# Reading a Nanobody Interface on a DUF952 Domain-Containing Protein

## The surface the binder covers

The surface in question is a mixed one: a greasy patch, a few charged side chains and several polar loops, all within reach of one small binding domain. It belongs to a DUF952 domain-containing protein from Bacillota, and the chain shown may be only one domain of it. The binder is a nanobody, a single antibody domain that reaches its target mainly through three loops, CDR1, CDR2 and CDR3.

The structures and the changes in binding alike are computed by a model that judges predicted interfaces; none of them is measured. Whether any of these designs really binds is unknown.

Target sequence: MLILHCIKEKLYEEMREDRYFGKVLLKNNPFIHCSSIEYFWRVSPHFDNEKEKLVLLVIDTDNLDVPVKWEDLEGCGREYPHIYGLVKMEAIKNVLPYLKKEDGTWIKNEELKHIADK

Starting nanobody sequence: DVQLVESGGGLVQAGGSLGLSCAASGTIYSVLYVGWYRQAPGKQREMVATSLSNGNTYYADSAKGRFTISRDNAKNTVYLQMNSLKPEDTAVYYCNYHLMDSNLIYNNYWGQGTQVTVSS

This is the structural model for those sequences.
Amino acid sequence: MLILHCIKEKLYEEMREDRYFGKVLLKNNPFIHCSSIEYFWRVSPHFDNEKEKLVLLVIDTDNLDVPVKWEDLEGCGREYPHIYGLVKMEAIKNVLPYLKKEDGTWIKNEELKHIADK
Amino acid sequence: DVQLVESGGGLVQAGGSLGLSCAASGTIYSVLYVGWYRQAPGKQREMVATSLSNGNTYYADSAKGRFTISRDNAKNTVYLQMNSLKPEDTAVYYCNYHLMDSNLIYNNYWGQGTQVTVSS
Repeated sequence: MLILHCIKEKLYEEMREDRYFGKVLLKNNPFIHCSSIEYFWRVSPHFDNEKEKLVLLVIDTDNLDVPVKWEDLEGCGREYPHIYGLVKMEAIKNVLPYLKKEDGTWIKNEELKHIADK
Repeated sequence: DVQLVESGGGLVQAGGSLGLSCAASGTIYSVLYVGWYRQAPGKQREMVATSLSNGNTYYADSAKGRFTISRDNAKNTVYLQMNSLKPEDTAVYYCNYHLMDSNLIYNNYWGQGTQVTVSS
């Protein structure tokens, strides 16, 4: 199953030389926050005002050697996938550019459009 | 880059009340949940109250009916109103924010703690 994680491009580049991704994300939190492809449009407003380049990591949960838990931490009635450990670099199937309109809102990547928003 | 400051602790008589506050400063993109924890000497830190982003609140059994968590999102401040205090409420109280910081990373941030002492 494919899930998404949005991160600053520079921060991803600092970690990708390791065999595992996510050390800085786990420093003070036991899991890495992710989204389903269907729900990412609900998450993208967090990034509207970010000026640095962002990337979307496309992670295949079948290639993870750590648990994924689907949890509703904000009480919104929707569960989001949380990765409880480091991500093997082989589980990152694609690194997509985070595309923005002129107003800063997310443009869904062509690679993701076959999965409808919910 | 995110800093939490608790205030409002002190010495109070049993049956009395105290209000705690915790202000978060720094670049904060999103707050997923916020809460209060406490730790008495020789005991583990325990949850007292949690407020989710949707406004739902949760309380430890020991706090239900006596304590009220509230928040002012515009000021990034969380409050704990503690009524009908008992000597067993004596502890260091910590605020906790689970928030997205300037690196766009969700982390847990903790205050330094404020002492609450309830005398009989």

Residues are numbered sequentially along each chain, not by an antibody scheme.

In the starting model, CDR3 does most of the work. Leu104 and Ile105 of the binder cover the greasy patch, which includes target Leu11, Leu25 and Phe47, while Leu104 also lies against target Lys8 and Glu50. Binder His98 and Tyr106 meet target His33, and Asn107 and Asn108 meet the loop at target Asn28 and Asn29. CDR1 and CDR2 sit over another loop, target Leu73 to Gly75, using Leu32, Tyr33, Leu52 and Asn54.

Each question below compares a design with the reference, meaning the best design so far. Try to answer before reading on.

## p.Leu32Arg, p.Ser53Arg and p.Tyr106Arg

Q: Should I expect p.Leu32Arg in CDR1, p.Ser53Arg in CDR2 and p.Tyr106Arg in CDR3, made together, to boost binding?

A: No, expect a steep decline; the reference stays as it is. In the reference, Leu32 rests on target Leu73 and Glu74, Ser53 only grazes Glu74, and Tyr106 stacks against target His33. With three arginines, the model finds no placement it trusts, so there are no new contacts to compare. Adding three large positive charges at once may simply be too disruptive, but the blame cannot be divided among them.

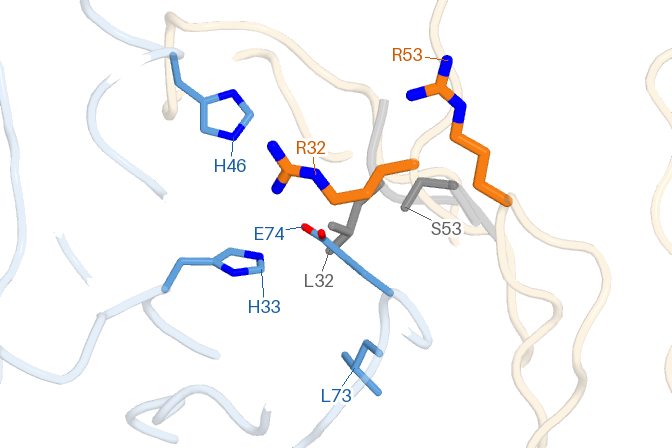
Close-up of p.Leu32Arg and p.Ser53Arg, with the old side chains in gray, the new ones in orange and target residues His33, His46, Leu73 and Glu74 in blue. The close-ups each come from a single predicted structure, whose polar contacts are dashed; the text counts only contacts that most of the models share.

## p.Tyr33Phe, p.Ser53Tyr and p.His98Asn

Q: Would p.Tyr33Phe in CDR1, p.Ser53Tyr in CDR2 and p.His98Asn in CDR3 help or hurt the interaction with the target?

A: Hurt, according to the model, and the reference is kept. Before the change, Tyr33 packs against target Leu73, Ser53 lies at the edge of Glu74, and His98 both hydrogen-bonds to and packs against target His33. Afterward the predicted pose is too uncertain to read. Asparagine is smaller than histidine and has no aromatic ring, so weaker contact with His33 is one possible cause, though the three mutations are not separated here.

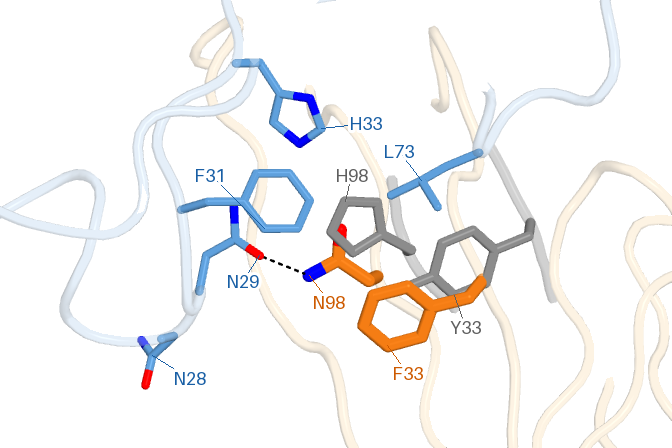
Close-up of p.His98Asn and p.Tyr33Phe, with target residues Asn28, Asn29, Phe31, His33 and Leu73.

## p.Leu32Asp

Q: Does the p.Leu32Asp variant, a single mutation in CDR1, represent an improvement in binding to the target?

A: No, a regression is predicted, and the reference does not change. Leu32 sits against target Leu73 and Glu74. Aspartate replaces a greasy side chain with a negatively charged one, close to a glutamate that is also negative. Repulsion is the likely reason, although the model offers no reliable pose in which to see it. Because this mutation stands alone, the predicted loss belongs to it.

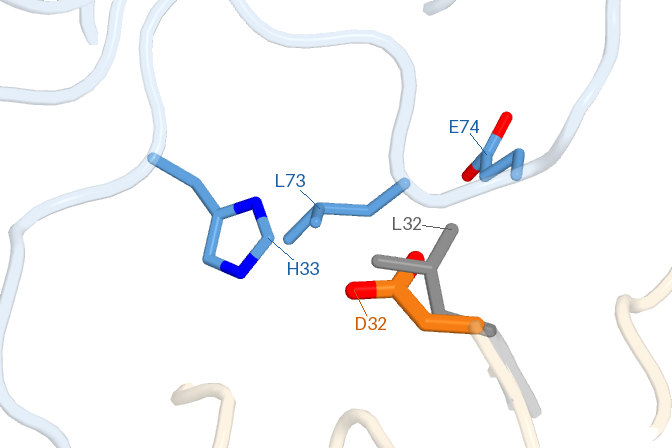
Close-up of p.Leu32Asp, with target residues His33, Leu73 and Glu74.

## p.Tyr58Asn, p.Asn103Asp and p.Asn107His

Q: Does combining p.Tyr58Asn in CDR2 with p.Asn103Asp and p.Asn107His in CDR3 confer improved recognition of the target?

A: Yes, recognition is predicted to improve, and this design becomes the new reference. Asn103 only brushes target Lys8 and Leu11, whereas Asp103 forms a salt bridge with Lys8. Asn107 packs on target Asn28; His107 keeps that packing and adds a hydrogen bond. Tyr58 has no steady partner, and Asn58 lies lightly against target Glu74 and Gly75. There are costs: Leu32 leaves Leu73 and Glu74, and Asn54 loses its hydrogen bond to the backbone of Gly75. The new pairing of opposite charges probably helps, but the three mutations arrive together and none can claim the gain.

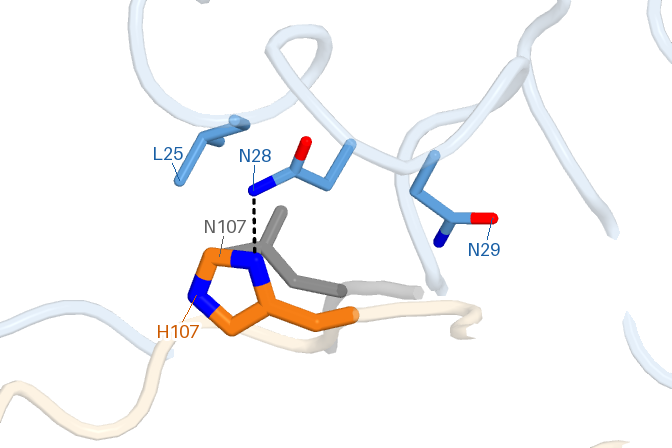
Close-up of p.Asn107His, with target residues Leu25, Asn28 and Asn29.

## p.Tyr33Arg

Q: Should I expect p.Tyr33Arg, in CDR1, to boost binding?

A: No, expect no real change, so the reference stands. Tyr33 now packs on target Glu74. Arg33 gives that up, and its side chain hydrogen-bonds to the backbone of target Leu73 instead. Elsewhere, the side chain of binder Tyr29 gains a hydrogen bond to the backbone of target His46. One plausible reading is that the lost and gained contacts roughly offset each other.

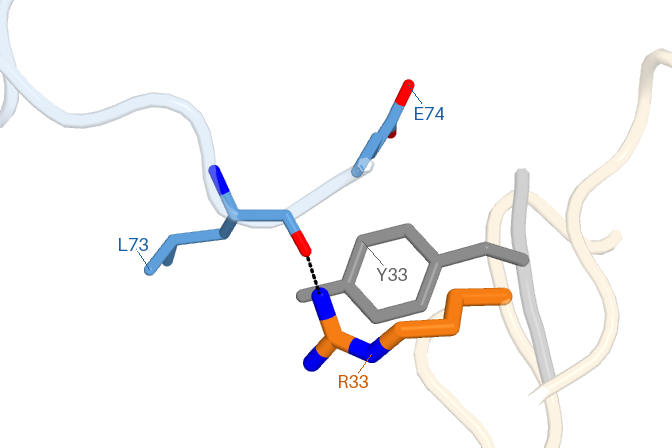
Close-up of p.Tyr33Arg, with target residues Leu73 and Glu74.

## p.Tyr33Phe

Q: Would p.Tyr33Phe, made on its own in the current reference, help or hurt the interaction with the target?

A: Help, the model predicts, and Phe33 is carried forward in the new reference. Where Tyr33 packs on target Glu74 alone, Phe33 packs on both Leu73 and Glu74. Phenylalanine keeps the aromatic ring but drops the polar hydroxyl, which may suit the greasy Leu73. The gain comes even though binder His98 loses its hydrogen bond and packing with target His33, so that pairing does not look essential here.

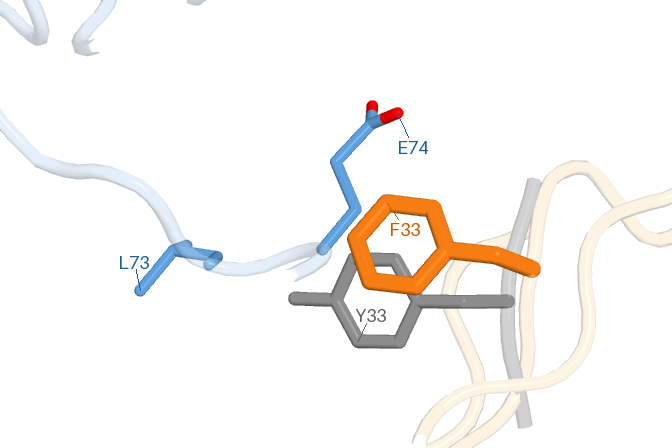
Close-up of p.Tyr33Phe, with target residues Leu73 and Glu74.

## p.Leu52Gly, p.Asn58Leu, p.Ser102Ile and p.Tyr106Leu

Q: Does the variant with p.Leu52Gly and p.Asn58Leu in CDR2, plus p.Ser102Ile and p.Tyr106Leu in CDR3, represent an improvement in binding to the target?

A: No, a regression is predicted; the reference holds. Leu52 packs on target Glu74, but Gly52 hardly meets it. The side chain of Asn58 hydrogen-bonds to the backbone of Glu74 and packs on Gly75, while Leu58 makes only slight contact with either. Two features survive: the backbone hydrogen bond from position 102 to target Lys8, and the packing of position 106 on target His33. Tyr37 also loses a hydrogen bond to the backbone of Leu73, and Thr50 its packing on Glu74. New hydrogen bonds from Tyr29 to the backbone of His46 and from the backbone of Ser53 to Glu74 do not make up for this. Leucine cannot replace asparagine's side-chain hydrogen bond, which may contribute, but the set is not separated.

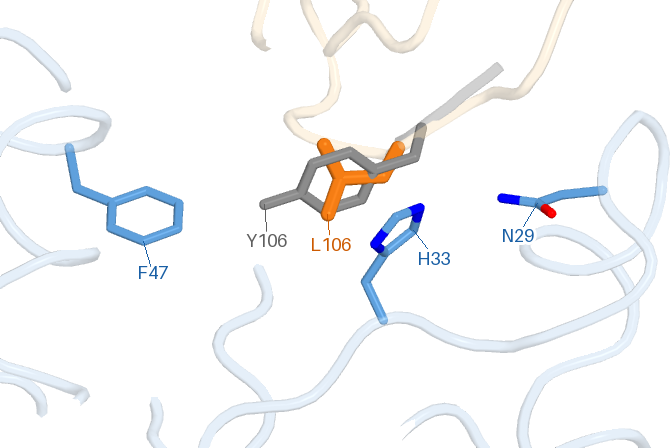
Close-up of p.Tyr106Leu, with target residues Asn29, His33 and Phe47.

## p.Leu104Met

Q: Does p.Leu104Met, in CDR3, confer improved recognition of the target?

A: No; predicted recognition is essentially unaffected, and the reference keeps Leu104. Leucine and methionine both pack on target Lys8, Phe47 and Glu50. Both are uncharged, hydrophobic and similar in bulk, which fits the even result.

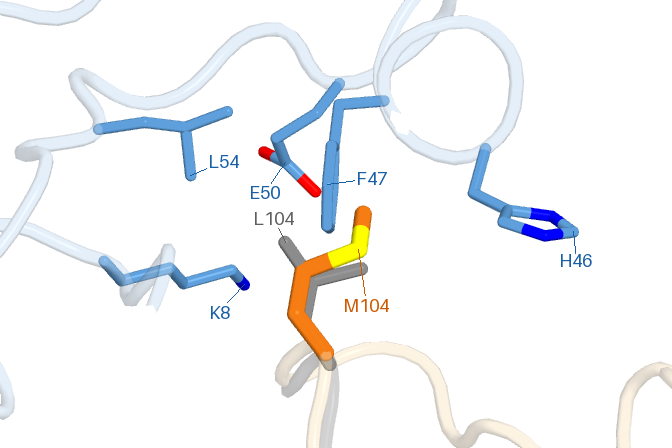
Close-up of p.Leu104Met, with target residues Lys8, His46, Phe47, Glu50 and Leu54.

## p.Asn108Ser

Q: Should I expect p.Asn108Ser, near the end of CDR3, to boost binding?

A: No, expect about the same binding, with the reference unchanged. Asn108 joins target Asn28 through a hydrogen bond between the two backbones, and its side chain packs on target Asn29. Ser108 keeps the first contact and loses the second. The backbone link does not depend on the identity of the side chain, which may be why the smaller residue is tolerated.

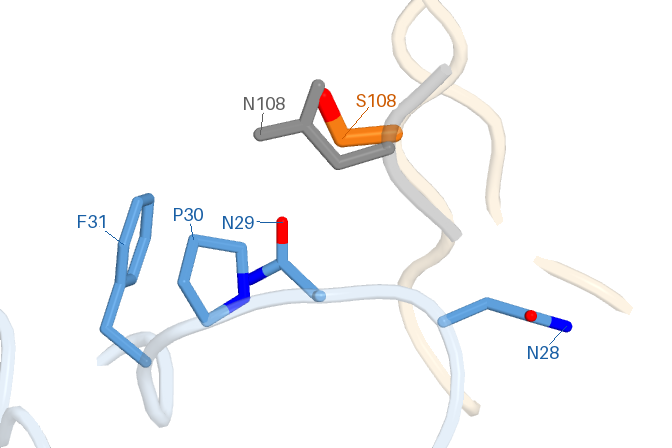
Close-up of p.Asn108Ser, with target residues Asn28, Asn29, Pro30 and Phe31.

## p.Asn58Tyr

Q: Would p.Asn58Tyr, which puts the starting residue back into CDR2, help or hurt the interaction with the target?

A: Neither, really, by the model's estimate; the reference retains Asn58. The asparagine side chain hydrogen-bonds to the backbone of target Glu74 and packs on Gly75. Tyr58 loses that bond but spreads over Gly75 and Cys76. The larger aromatic surface may compensate for the missing hydrogen bond.

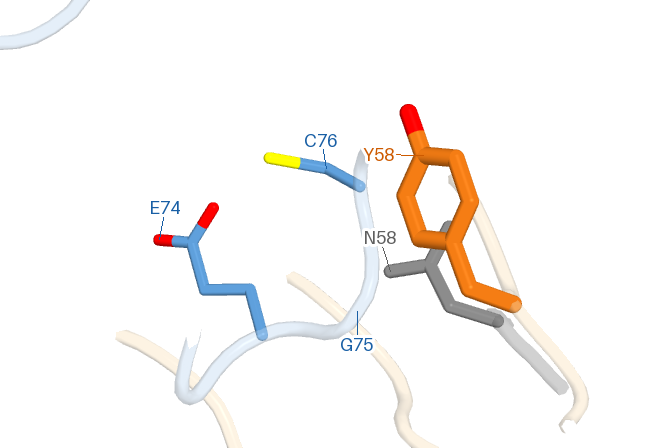
Close-up of p.Asn58Tyr, with target residues Glu74, Gly75 and Cys76.

## p.Tyr106Gln

Q: Does the p.Tyr106Gln variant, altered only in CDR3, represent an improvement in binding to the target?

A: No; binding is predicted to be neither better nor worse, and the reference remains. Tyr106 packs on target His33, and so does Gln106. An aromatic ring therefore does not seem to be required at this spot.

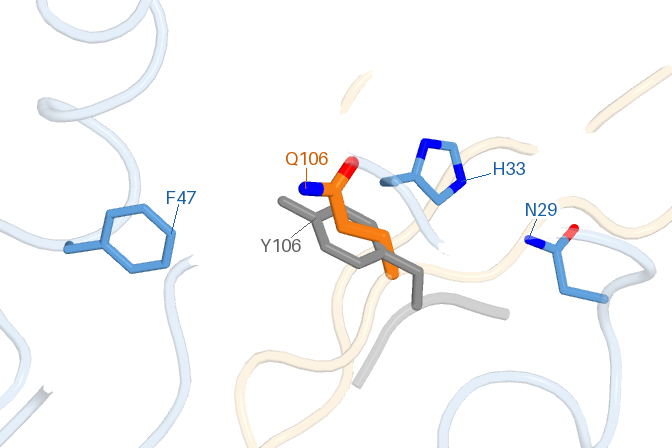
Close-up of p.Tyr106Gln, with target residues Asn29, His33 and Phe47.

## p.Leu32Phe, p.Tyr106Gly, p.Asn108Arg and p.Tyr109Pro

Q: Does the set of p.Leu32Phe in CDR1 with p.Tyr106Gly, p.Asn108Arg and p.Tyr109Pro in CDR3 confer improved recognition of the target?

A: No, recognition is predicted to worsen severely, and the reference is retained. In it, Leu32 packs on target His46 and Tyr106 on His33. Asn108 shares a backbone-to-backbone hydrogen bond with target Asn28 and packs on Asn29, while Tyr109 hydrogen-bonds to and packs on Asn28. None of this can be traced in the variant, whose placement the model cannot settle. Glycine is unusually flexible and proline unusually rigid, so a disturbed CDR3 is a reasonable suspicion, but no single mutation is shown to be at fault.

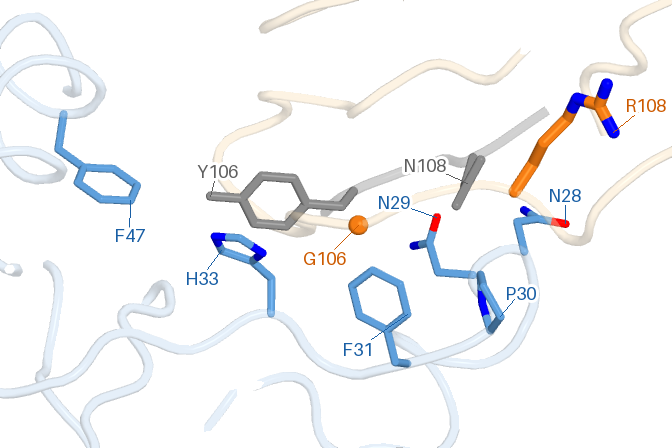
Close-up of p.Asn108Arg and p.Tyr106Gly, with target residues Asn28, Asn29, Pro30, Phe31, His33 and Phe47.

## p.Tyr106Phe

Q: Should I expect p.Tyr106Phe, in CDR3, to boost binding?

A: No, expect no appreciable change; the reference stays put. Both residues pack on target His33. The mutation removes only tyrosine's hydroxyl, which has no recorded hydrogen bond to the target, so its loss plausibly costs little.

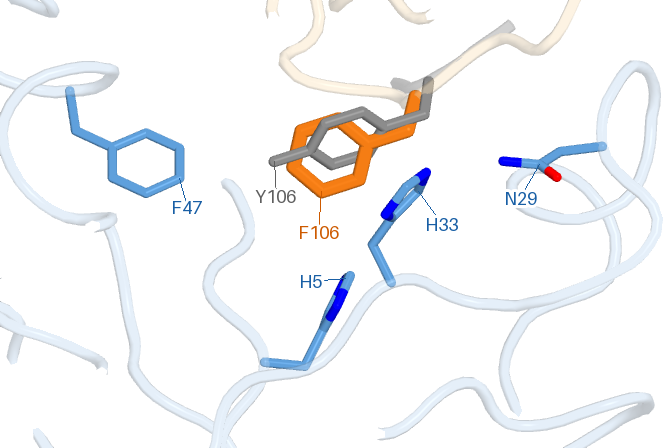
Close-up of p.Tyr106Phe, with target residues His5, Asn29, His33 and Phe47.

## p.Thr50Ser, p.Leu52Val, p.Asp103Glu and p.Leu104Val

Q: Would p.Thr50Ser and p.Leu52Val in CDR2, together with p.Asp103Glu and p.Leu104Val in CDR3, help or hurt the interaction with the target?

A: Hurt, in the model's view, so the reference is not replaced. Thr50 packs on target Glu74 and its side chain hydrogen-bonds to that residue's backbone; Ser50 has no lasting contact. Val52 barely reaches Glu74, where Leu52 packs. Val104 still covers target Phe47 and Glu50 but leaves Lys8. Glu103 preserves the salt bridge with Lys8. Phe33, Tyr37 and Asn58 also lose contacts around Leu73 and Glu74, while Tyr29 gains some with His46, Asn49 and Glu50. Three of the four new side chains are smaller, so lost packing is a likely theme, though not one that can be pinned to a single position.

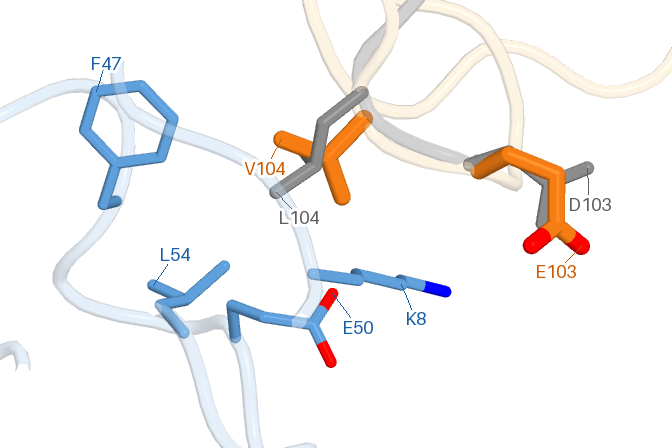
Close-up of p.Leu104Val and p.Asp103Glu, with target residues Lys8, Phe47, Glu50 and Leu54.

## p.Leu32Ile, p.Phe33Tyr, p.Leu104Met and p.Ile105Phe

Q: Does the variant with p.Leu32Ile and p.Phe33Tyr in CDR1, and p.Leu104Met and p.Ile105Phe in CDR3, represent an improvement in binding to the target?

A: Yes, an improvement is predicted, and all four mutations enter the new reference. Ile32 still packs on target His46. Tyr33 keeps Glu74 but gives up Leu73. Met104 holds Lys8 and Phe47, leaves Glu50, and now reaches Cys6, Ile7 and Leu54. Phe105 packs on Leu11, Val24 and Leu25, just as Ile105 does. His98 regains its hydrogen bond and packing with His33, Tyr106 adds Asn29, and Tyr109 lets go of Asn28. Wider hydrophobic contact around Met104 may help, but that mutation alone is neutral in the earlier reference, so the gain belongs to the group.

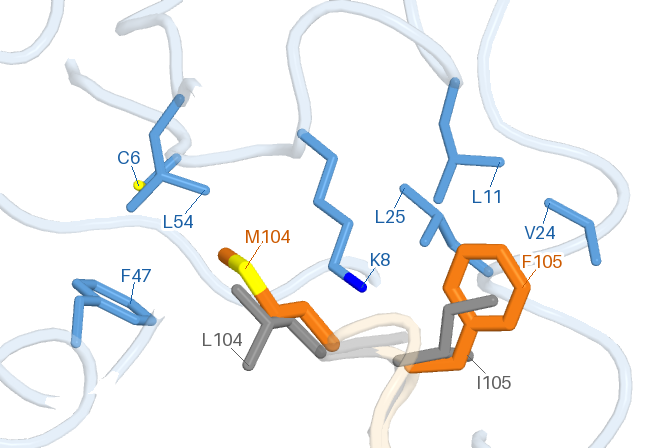
Close-up of p.Leu104Met and p.Ile105Phe, with target residues Cys6, Lys8, Leu11, Val24, Leu25, Phe47 and Leu54.

## p.Leu52Ile, p.Ser53Leu, p.Asp103His and p.Asn108Arg

Q: Does joining p.Leu52Ile and p.Ser53Leu in CDR2 with p.Asp103His and p.Asn108Arg in CDR3 confer improved recognition of the target?

A: No, recognition is predicted to worsen greatly, and the reference survives. Leu52 packs on target Glu74, Ser53 just touches His46, Asp103 forms its salt bridge with Lys8, and Asn108 holds Asn28 and Asn29. The variant yields no dependable pose. Histidine lacks aspartate's negative charge, so the salt bridge with Lys8 is probably lost, but the other three mutations may matter as much.

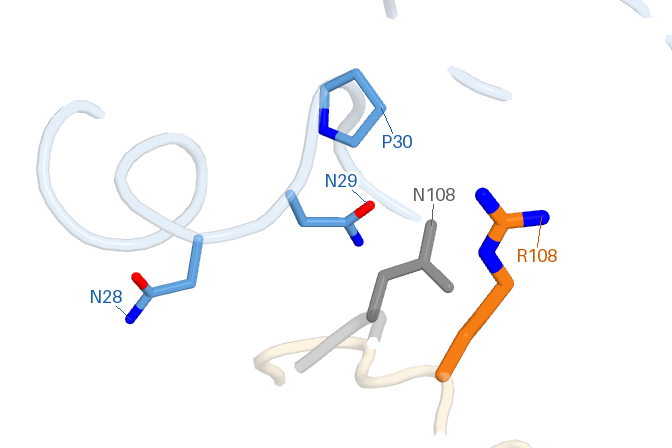
Close-up of p.Asn108Arg, with target residues Asn28, Asn29 and Pro30.

## p.Ile32Leu, p.Asn58Met, p.Met100Phe and p.Tyr106Arg

Q: Should I expect p.Ile32Leu in CDR1, p.Asn58Met in CDR2, and p.Met100Phe and p.Tyr106Arg in CDR3 to boost binding?

A: No, expect a very large decline, with the reference left in place. Here the model places the nanobody differently on the target. Leu32 moves from His46 to Leu73 and Glu74, Met58 from Glu74 and Gly75 to Pro30 and Tyr84, and Phe100 from Phe47 to Glu74. Arg106 keeps packing on His33, adds a hydrogen bond to it, and makes a backbone hydrogen bond to His46, but loses Asn29. New contacts alone do not ensure a better prediction, and these do not reveal which mutation shifts the pose.

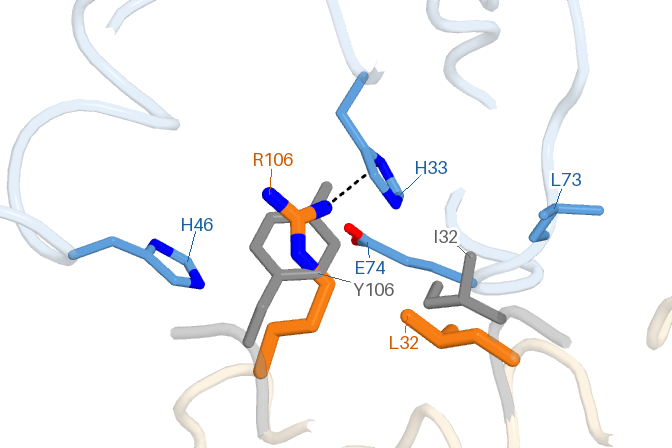
Close-up of p.Tyr106Arg and p.Ile32Leu, with the old binder laid onto the new pose and target residues His33, His46, Leu73 and Glu74.

## The best design

The last reference is the overall best, and it is predicted to bind far better than the starting design. It differs from the start by p.Leu32Ile, p.Tyr58Asn, p.Asn103Asp, p.Leu104Met, p.Ile105Phe and p.Asn107His. Position 33 is tyrosine again, after a spell as phenylalanine.

Final nanobody sequence: DVQLVESGGGLVQAGGSLGLSCAASGTIYSVIYVGWYRQAPGKQREMVATSLSNGNTNYADSAKGRFTISRDNAKNTVYLQMNSLKPEDTAVYYCNYHLMDSDMFYHNYWGQGTQVTVSS

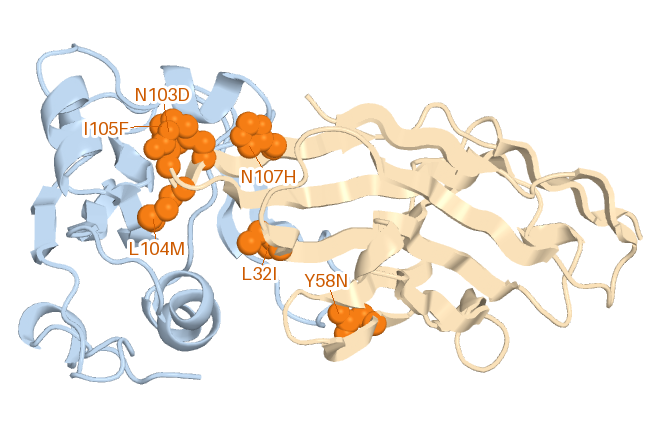
The whole final complex, with the target in pale blue, the binder in pale orange and the side chains that differ from the start as orange spheres.

## What this target wants from a binder

The predictions favor a CDR3 that fills the greasy patch and also answers the charge beside it. Positions 104 and 105 call for sizeable hydrophobic side chains: methionine and phenylalanine in the best design, with leucine and isoleucine also making good contact. At 103, a negative charge suits target Lys8. Aspartate and glutamate both form the salt bridge, though neither is tested alone. At 107, histidine bonds to Asn28, again with its benefit seen only in company.

Over target Leu73 to Gly75, the modelled interface leans on Thr50, Leu52 and Asn58 in CDR2, with an aromatic residue at 33. Smaller replacements at 50 and 52 appear only in losing groups, so keeping the originals is cautious advice, not a proven rule. Position 58 accepts asparagine or tyrosine about equally. Position 33 works as tyrosine or phenylalanine, and even arginine is neutral there in one reference.

Position 32 favors an uncharged, hydrophobic residue. Aspartate is the clearest thing to avoid, since it hurts on its own. Position 106 is forgiving, as glutamine and phenylalanine both match tyrosine. Position 108 tolerates serine, but arginine there occurs only in two groups that fail badly, which is grounds for suspicion, not a verdict.

The wider habit worth learning is to ask whether a mutation was tested alone. Where it was not, its contacts suggest a reason, and only a separate test could confirm it.